# Replacements in a minibinder against ribosomal protein uL23

The target is large ribosomal subunit protein uL23 from *Buchnera aphidicola*.

Target sequence: MISEERLLKILLSPHVSEKTSISMEKFNTVVLKVLNNATKYEIKYAVKKIFDVDVDSIKTLKVKGKKKRQSNRIIQRSHWKKAYIKVKKGCNLDFIGNTE

Starting binder: GLEELMRFIVRISKMSLSGYEYLREIKRFIRSQGLSLSEGIRLLRRVIREASRRFRSSSSKEERRLYNTLIQYAPFLRFLVKIARKMEERARHQ

Modelled complex:
């Protein structure tokens, strides 16, 4: 069982780009940014709750935070994990949010 | 209303936020509309339905990207607000 506090900590954002829009349409794959130490079990649990879908598989990739110049300083963005979540064929995104 | 929330979600999706920052921003928006968290959760469900409908009926690549952004962000935000509501309910019963 995963606590509410843990769920808030591990869920960083959806990862939406031109590539991920294509992956969604063609391959039923959702991409999320998650905390670097998030496990596949935690990610699966969260995705089922967020999107109310069955999960086929999860692949993860660690991503190094990029350095950027901000004012007169260089800062490094936090590292994060990219999760590629393939949802079950036949799941229809039209039903997302139908629960409660 | 619905269109205001849709524009808000698109706006924050471009803001390099992460985790708790998204929850802070959506709660601020819900309060600014005079809504409870429960009402905000219901409004987010309406966004999901409308964005899905527009996505299916859109032939424009740009429109489909816009509605796909809403389809992915709105469920994420709704879940964050549901967690926050549960945590607030638990705090009141201590």
């Amino acid at each position: 069982m995963i606590s509410e506090e843990r769920l808030l900590k591990i869920l960083l954002s959806p990862h939406v780009s031109e590539k991920t829009s294509i992956s969604m349409e063609k391959f039923n794959t959702v991409v999320l940014k998650v905390l670097n130490n998030a496990t596949k079990y935690e990610i699966k649990y969260a995705v089922k709750k967020i999107f109310d879908v069955d999960v086929d598989s999860i692949k993860t990739l660690k991503v190094k935070g990029k350095k950027k110049r901000q004012s007169n300083r260089i800062i490094q963005r936090s590292h994060w994990k990219k999760a590629y979540i393939k949802v079950k064929k036949g799941c229809n995104l039209d039903f997302i949010g139908n629960t409660e | 209303g619905l269109e205001e929330l849709m524009r808000f979600i698109v706006r924050i999706s471009k803001m390099s936020l992460s985790g708790y920052e998204y929850l802070r921003e959506i709660k601020r928006f819900i309060r600014s509309q005079g809504l409870s968290l429960s009402e905000g959760i219901r409004l987010l469900r309406r966004v999901i339905r409308e964005a899905s409908r527009r996505f299916r009926s859109s032939s424009s690549k740009e429109e489909r990207r816009l509605y796909n952004t809403l389809i992915q962000y709105a469920p994420f935000l709704r879940f964050l607000v549901k967690i926050a509501r549960k945590m607030e309910e638990r705090a009141r019963h201590q």

All structures and binding outcomes described here are computed predictions, not laboratory measurements.

## Gly19Tyr

Gly19 lies in a binder loop and forms a backbone hydrogen bond with the target's Leu12. Carrying Gly19Tyr, the modelled complex appears far less stable than that of the starting design, which remains the current lead. No reliable binding arrangement emerges. The loop probably approaches the target too closely to admit an aromatic ring.

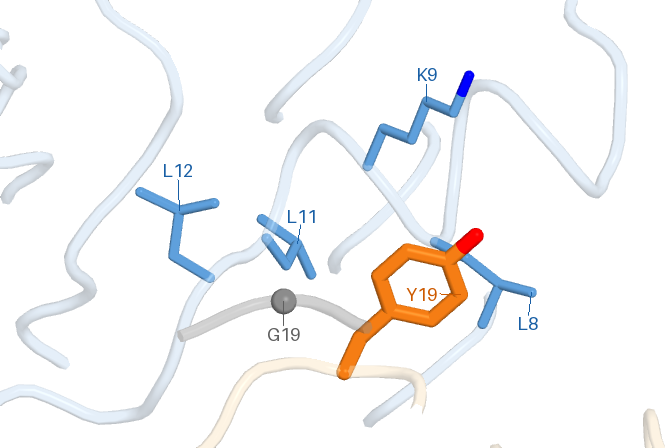
Gly19Tyr beside target Leu8, Lys9, Leu11 and Leu12, with the old side chain gray, the new one orange and target residues blue. Dashes in these pictures mark polar contacts in a single prediction; the text counts only contacts that most of the models share.

## Phe79Val

Phe79, on the binder's fourth helix, rests against target Leu11, Lys49 and Ile50. In the model, Phe79Val makes the binder less sticky toward the target, and it is set aside. Valine reaches only Ile50, and contacts from binder Pro75 and Met87 also thin out. The small side chain seems unable to span the patch that the ring covers.

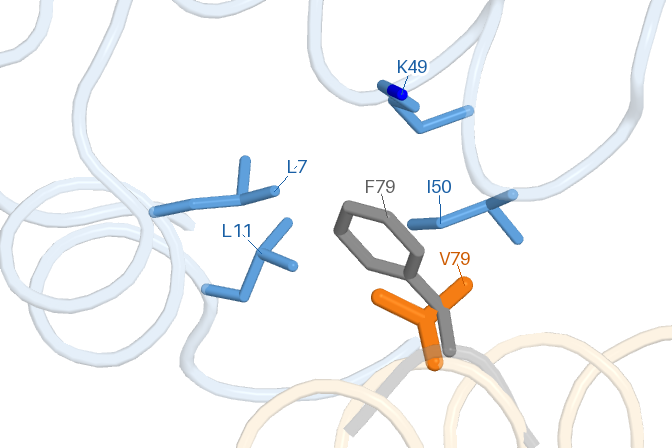
Phe79Val with target Leu7, Leu11, Lys49 and Ile50.

## Phe55Tyr

On the third helix, binder Phe55 lies against target Glu25. Following Phe55Tyr, predicted binding is essentially unaltered, so phenylalanine stays. The tyrosine only grazes Glu25, and its added hydroxyl apparently finds no useful partner.

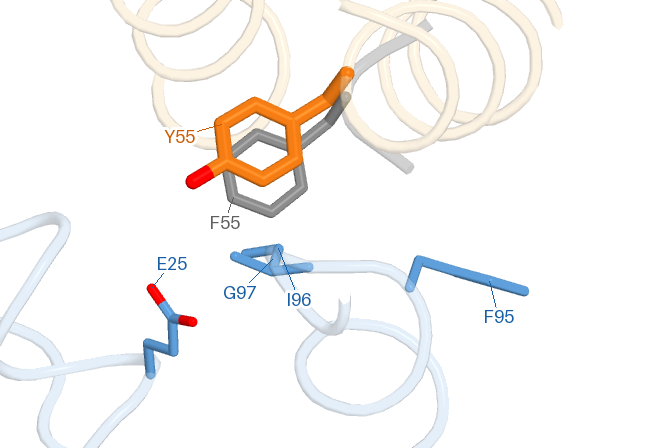
Phe55Tyr near target Glu25, Phe95, Ile96 and Gly97.

## Asn68Ile

Asn68, on the binder's fourth helix, hydrogen-bonds to target Ser21. Asn68Ile leaves computed binding about the same and is not kept. Isoleucine sits against target Ser21 and Glu25, while binder Arg65 gives up its salt bridge to target Glu18 and meets Ser17. The added packing may offset the lost polar interactions.

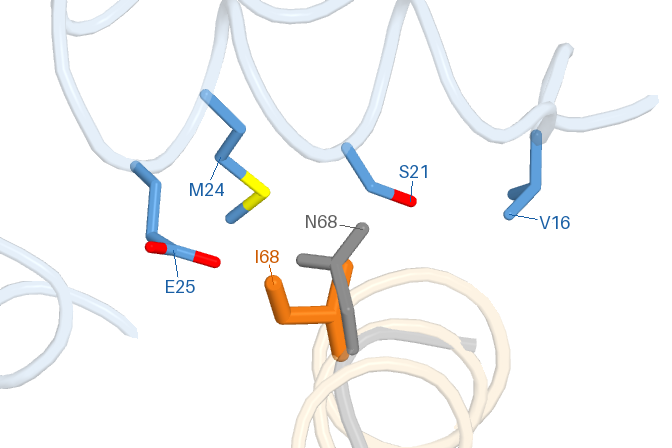
Asn68Ile among target Val16, Ser21, Met24 and Glu25.

## Phe79Ile

This design puts isoleucine in place of the binder ring that covers target Leu11, Lys49 and Ile50. With Phe79Ile, the predicted complex appears much less stable than the current lead, which stands.

The binder shifts, and isoleucine meets target Phe51 instead. Several other interactions disappear, including the salt bridge from binder Arg56 to target Asp94. Since valine also loses ground, the site probably prefers a broad, flat ring to a side chain branched near the backbone. Size alone does not explain why isoleucine fares worse.

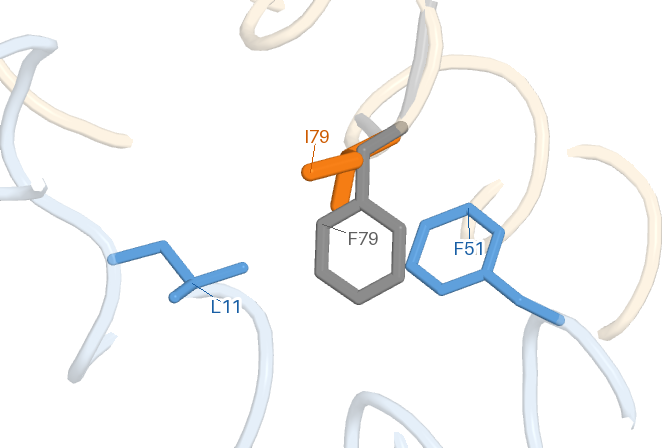
Phe79Ile with target Leu11 and Phe51, the old binder superimposed on the new pose.

## Gly19Ala

Gly19Ala adds a methyl group to the binder loop where its backbone bonds to target Leu12. The replacement renders the modelled binder less adherent, and glycine is retained.

Alanine touches target Leu8, but the backbone bond is lost, as are contacts from binder Tyr22, Leu23 and Phe76 to target Ser13, Leu8 and Leu12, respectively. Taken with the tyrosine result, this suggests that the loop depends on glycine's small size or backbone freedom.

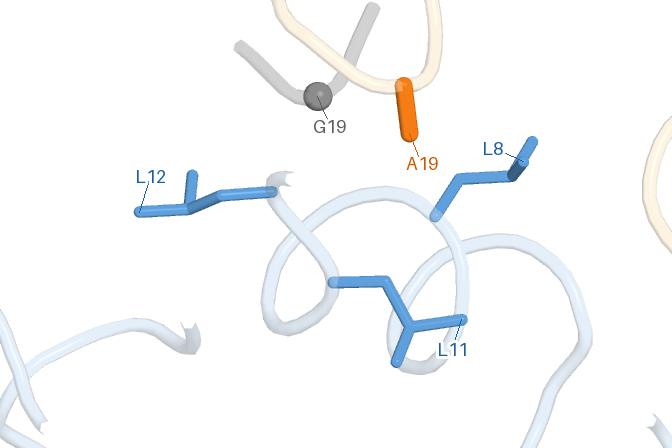
Gly19Ala beside target Leu8, Leu11 and Leu12.

## Met87Thr

Late in the fourth helix, binder Met87 stretches across Glu4, Glu5 and Leu8 of a target helix. After Met87Thr, predicted binding is reduced, and the design is dropped. Threonine merely brushes Glu4, and binder Ile83 loses target Leu7. New polar contacts elsewhere do not compensate, so methionine's long, flexible reach is probably what counts.

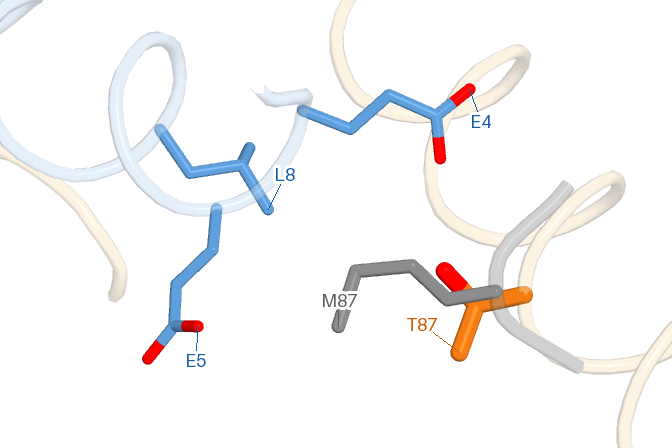
Met87Thr facing target Glu4, Glu5 and Leu8.

## Tyr73Trp

Binder Tyr73, on the fourth helix, leans on target Pro14 and Val16. Tyr73Trp is predicted to leave binding much as it is, and the current lead is unchanged.

The larger ring covers target Ser13 and Pro14. Meanwhile the binder loses the Gly19 backbone bond, the Arg65 salt bridge and the contact of Phe76 with target Leu11. The contacts do not reveal why these losses cost so little.

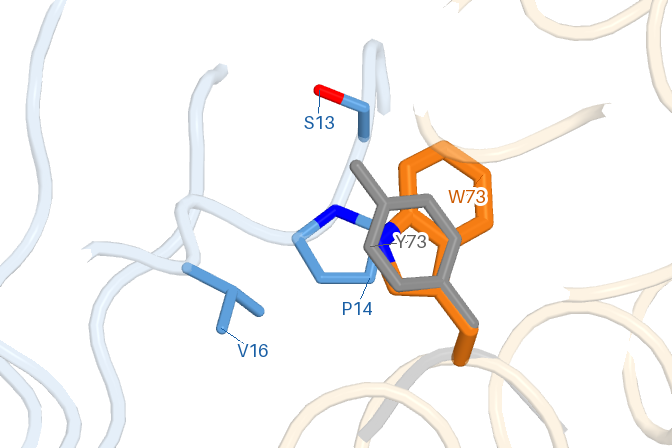
Tyr73Trp against target Ser13, Pro14 and Val16.

## Phe76Trp

One helical turn along, binder Phe76 covers the target stretch from Leu11 to Pro14. Carrying Phe76Trp, the computed complex looks less stable than the current lead, so phenylalanine stays.

Tryptophan keeps those contacts and adds target Ile50, but binder Gln72 and Met87 part from target Met24 and Leu8, respectively. The extra bulk may disturb how the helix sits on either side.

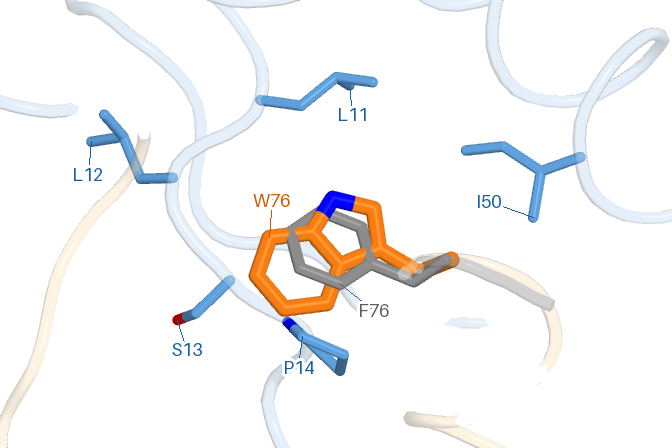
Phe76Trp with target Leu11, Leu12, Ser13, Pro14 and Ile50.

## Arg56Met

Arg56, on the binder's third helix, forms a salt bridge with target Asp94. Arg56Met makes the binder neither more nor less sticky in the prediction and is not adopted. Methionine finds no lasting partner on the target. The bridge seems to contribute little, as is common when water competes for both charges.

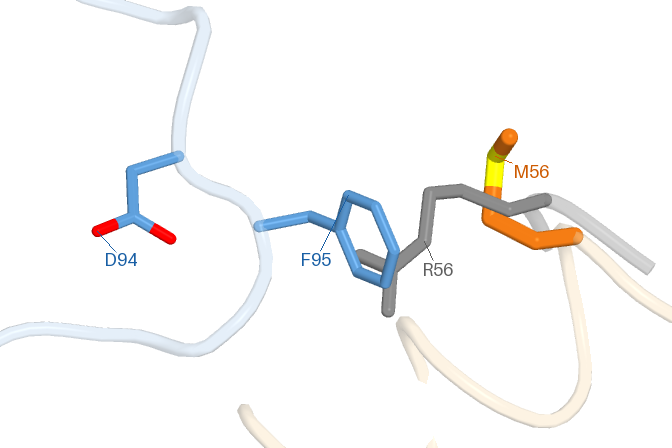
Arg56Met near target Asp94 and Phe95.

## Arg65Leu

Early in the fourth helix, binder Arg65 lies along target Glu18 and pairs with its charge. Following Arg65Leu, predicted binding is enhanced, and this design becomes the current lead.

Leucine forgoes the salt bridge but fits against target Ser17 and Glu18. It may cover their nonpolar atoms at less cost than arginine, whose long, flexible chain must be ordered and partly stripped of water.

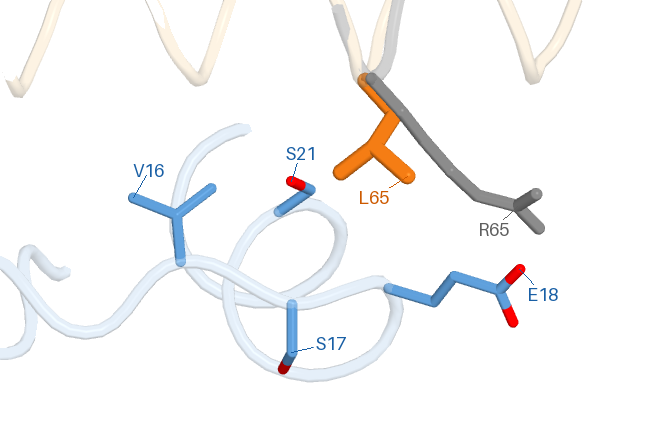
Arg65Leu beside target Val16, Ser17, Glu18 and Ser21.

## Arg45Ala

In the current lead, which now carries Leu65, Arg45 of the third helix touches Thr99 in the target's tail. Arg45Ala leaves expected binding about level and is not carried forward. Alanine makes no persistent contact with the target, which suggests that the arginine's contact is dispensable in this setting.

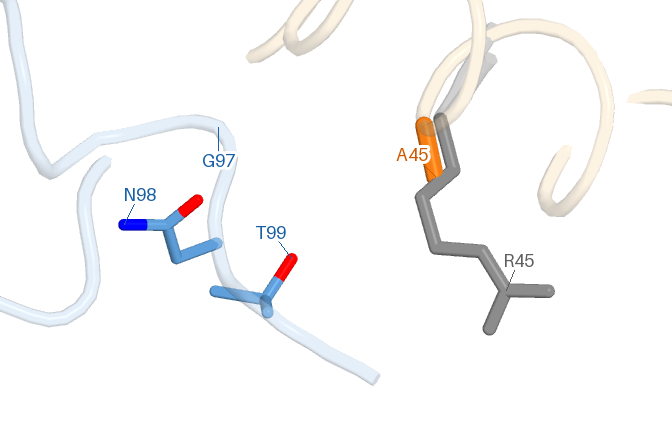
Arg45Ala near target Gly97, Asn98 and Thr99.

## Ile71Lys

Binder Ile71, on the fourth helix, nestles against target Phe95. With Ile71Lys, the modelled complex appears far less stable than the current lead, and isoleucine is retained. The binder can no longer be placed with confidence. A likely cause is the cost of putting a charge against a nonpolar surface.

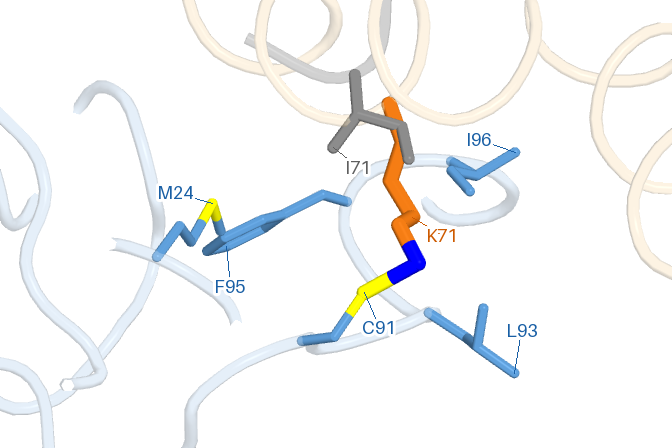
Ile71Lys among target Met24, Cys91, Leu93, Phe95 and Ile96.

## Pro75Glu

Pro75 sits within the binder's fourth helix, against target Ile50 and Phe51. Pro75Glu loosens the binder's predicted hold on the target and is set aside.

Glutamate keeps only Phe51, although binder Gly19 gains a backbone bond to target Leu11 and binder Gln72 reaches target Pro14. Glutamate usually suits a helix better than proline does, but this hydrophobic patch seems to prefer the compact, uncharged ring.

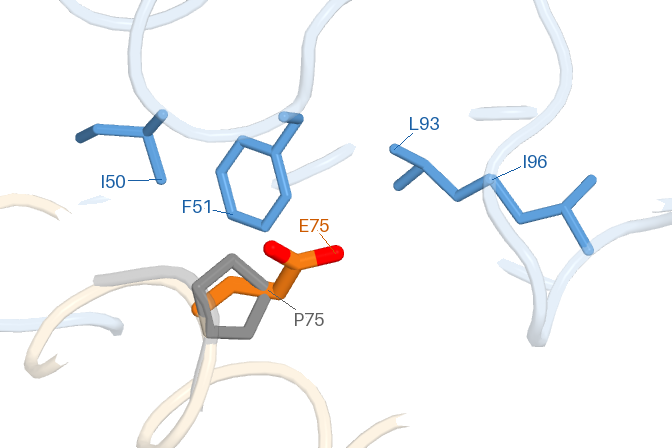
Pro75Glu with target Ile50, Phe51, Leu93 and Ile96.

## Gln72Ile

On the same helix face, binder Gln72 contacts target Val16 and Met24. After Gln72Ile, computed binding is enhanced, and the design, carrying both Leu65 and Ile72, becomes the current lead.

Isoleucine settles among target Pro14, Val16, Val30 and Phe51. Target Ser13 gains a hydrogen bond from binder Tyr22 and loses contact with binder Phe76. The improvement plausibly comes from filling a nonpolar hollow with hydrocarbon in place of a polar amide.

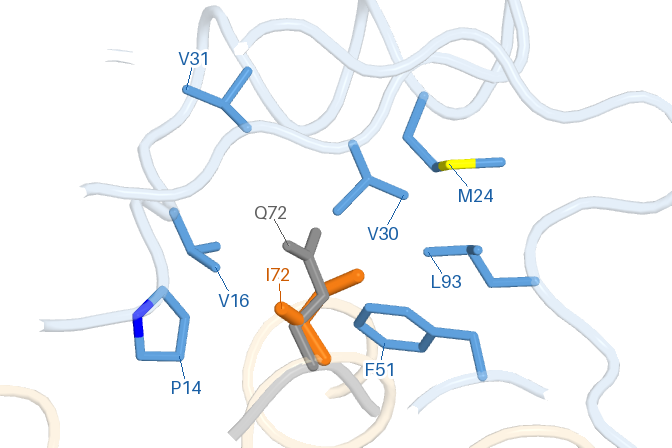
Gln72Ile among target Pro14, Val16, Met24, Val30 and Phe51.

## Arg45Leu

In the current lead, binder Arg45 rests on target Asn98 and hydrogen-bonds to its backbone. Arg45Leu greatly weakens predicted binding, so arginine stays.

No dependable arrangement of the complex is found. Because alanine is tolerated in the earlier lead, losing arginine is an incomplete explanation. Leucine's branched bulk may disturb this region, or arginine may matter more once Ile72 is present, and these designs cannot separate the two.

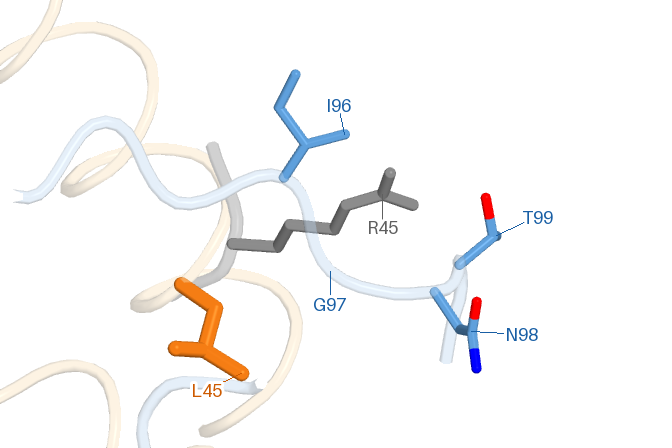
Arg45Leu superimposed on the earlier design's pose, with target Ile96, Gly97, Asn98 and Thr99.

## Tyr20Arg

Tyr20, on the binder's second helix, has no consistent contact with the target. Carrying Tyr20Arg, the predicted complex appears about as stable as the current lead, and the replacement is not kept. Arginine only skims target Glu5 and Leu8, probably too loosely for its charge to help.

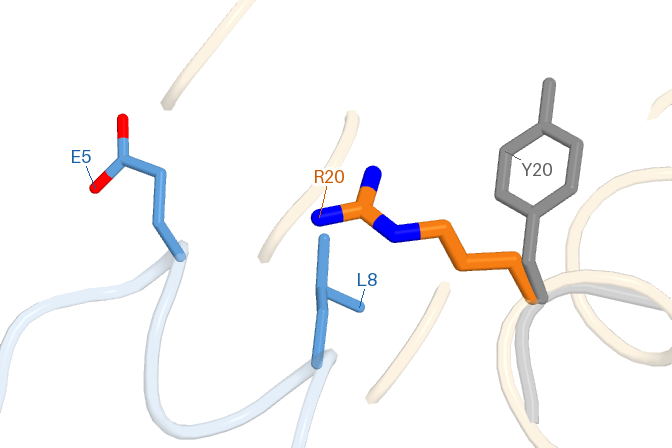
Tyr20Arg near target Glu5 and Leu8.

## The binder with Arg65Leu and Gln72Ile

The best design overall carries Arg65Leu and Gln72Ile and is predicted to bind better than the starting binder.

Final binder: GLEELMRFIVRISKMSLSGYEYLREIKRFIRSQGLSLSEGIRLLRRVIREASRRFRSSSSKEERLLYNTLIIYAPFLRFLVKIARKMEERARHQ

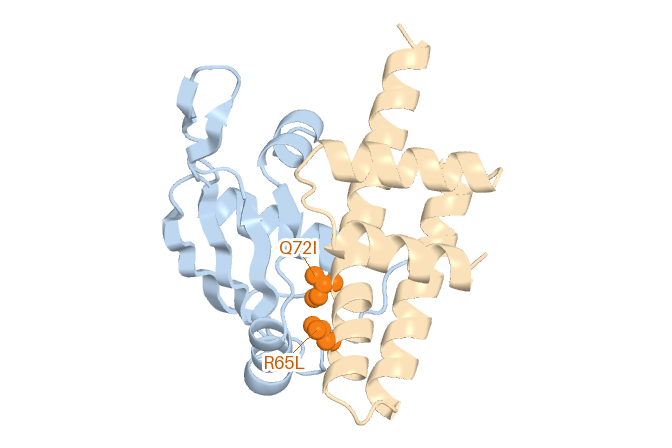
The whole final complex, with the target pale blue, the binder pale orange and the Leu65 and Ile72 side chains as orange spheres.

## What the target wants from a binder

The predictions favor a closely fitted, largely nonpolar face on the binder's fourth helix. Isoleucine suits position 72, among target Pro14, Val16, Val30 and Phe51, and leucine suits position 65, beside target Ser17. They also favor uncharged, nonpolar residues at 71 and 75, phenylalanine at 76 and 79, the reach of methionine at 87, and glycine in the loop at 19.

Some polar contacts look negotiable, since the salt bridges from binder positions 56 and 65 and the hydrogen bond from 68 can each be given up without a predicted loss of binding. Positions 55 and 73 accept another aromatic ring, though with no gain.

The models argue against charge at binder positions 71 and 75, a side chain at 19, smaller branched residues at 79 and 87, a larger ring at 76, and leucine at 45. Hydrophobic character appears to help only where the side chain's shape also matches the target.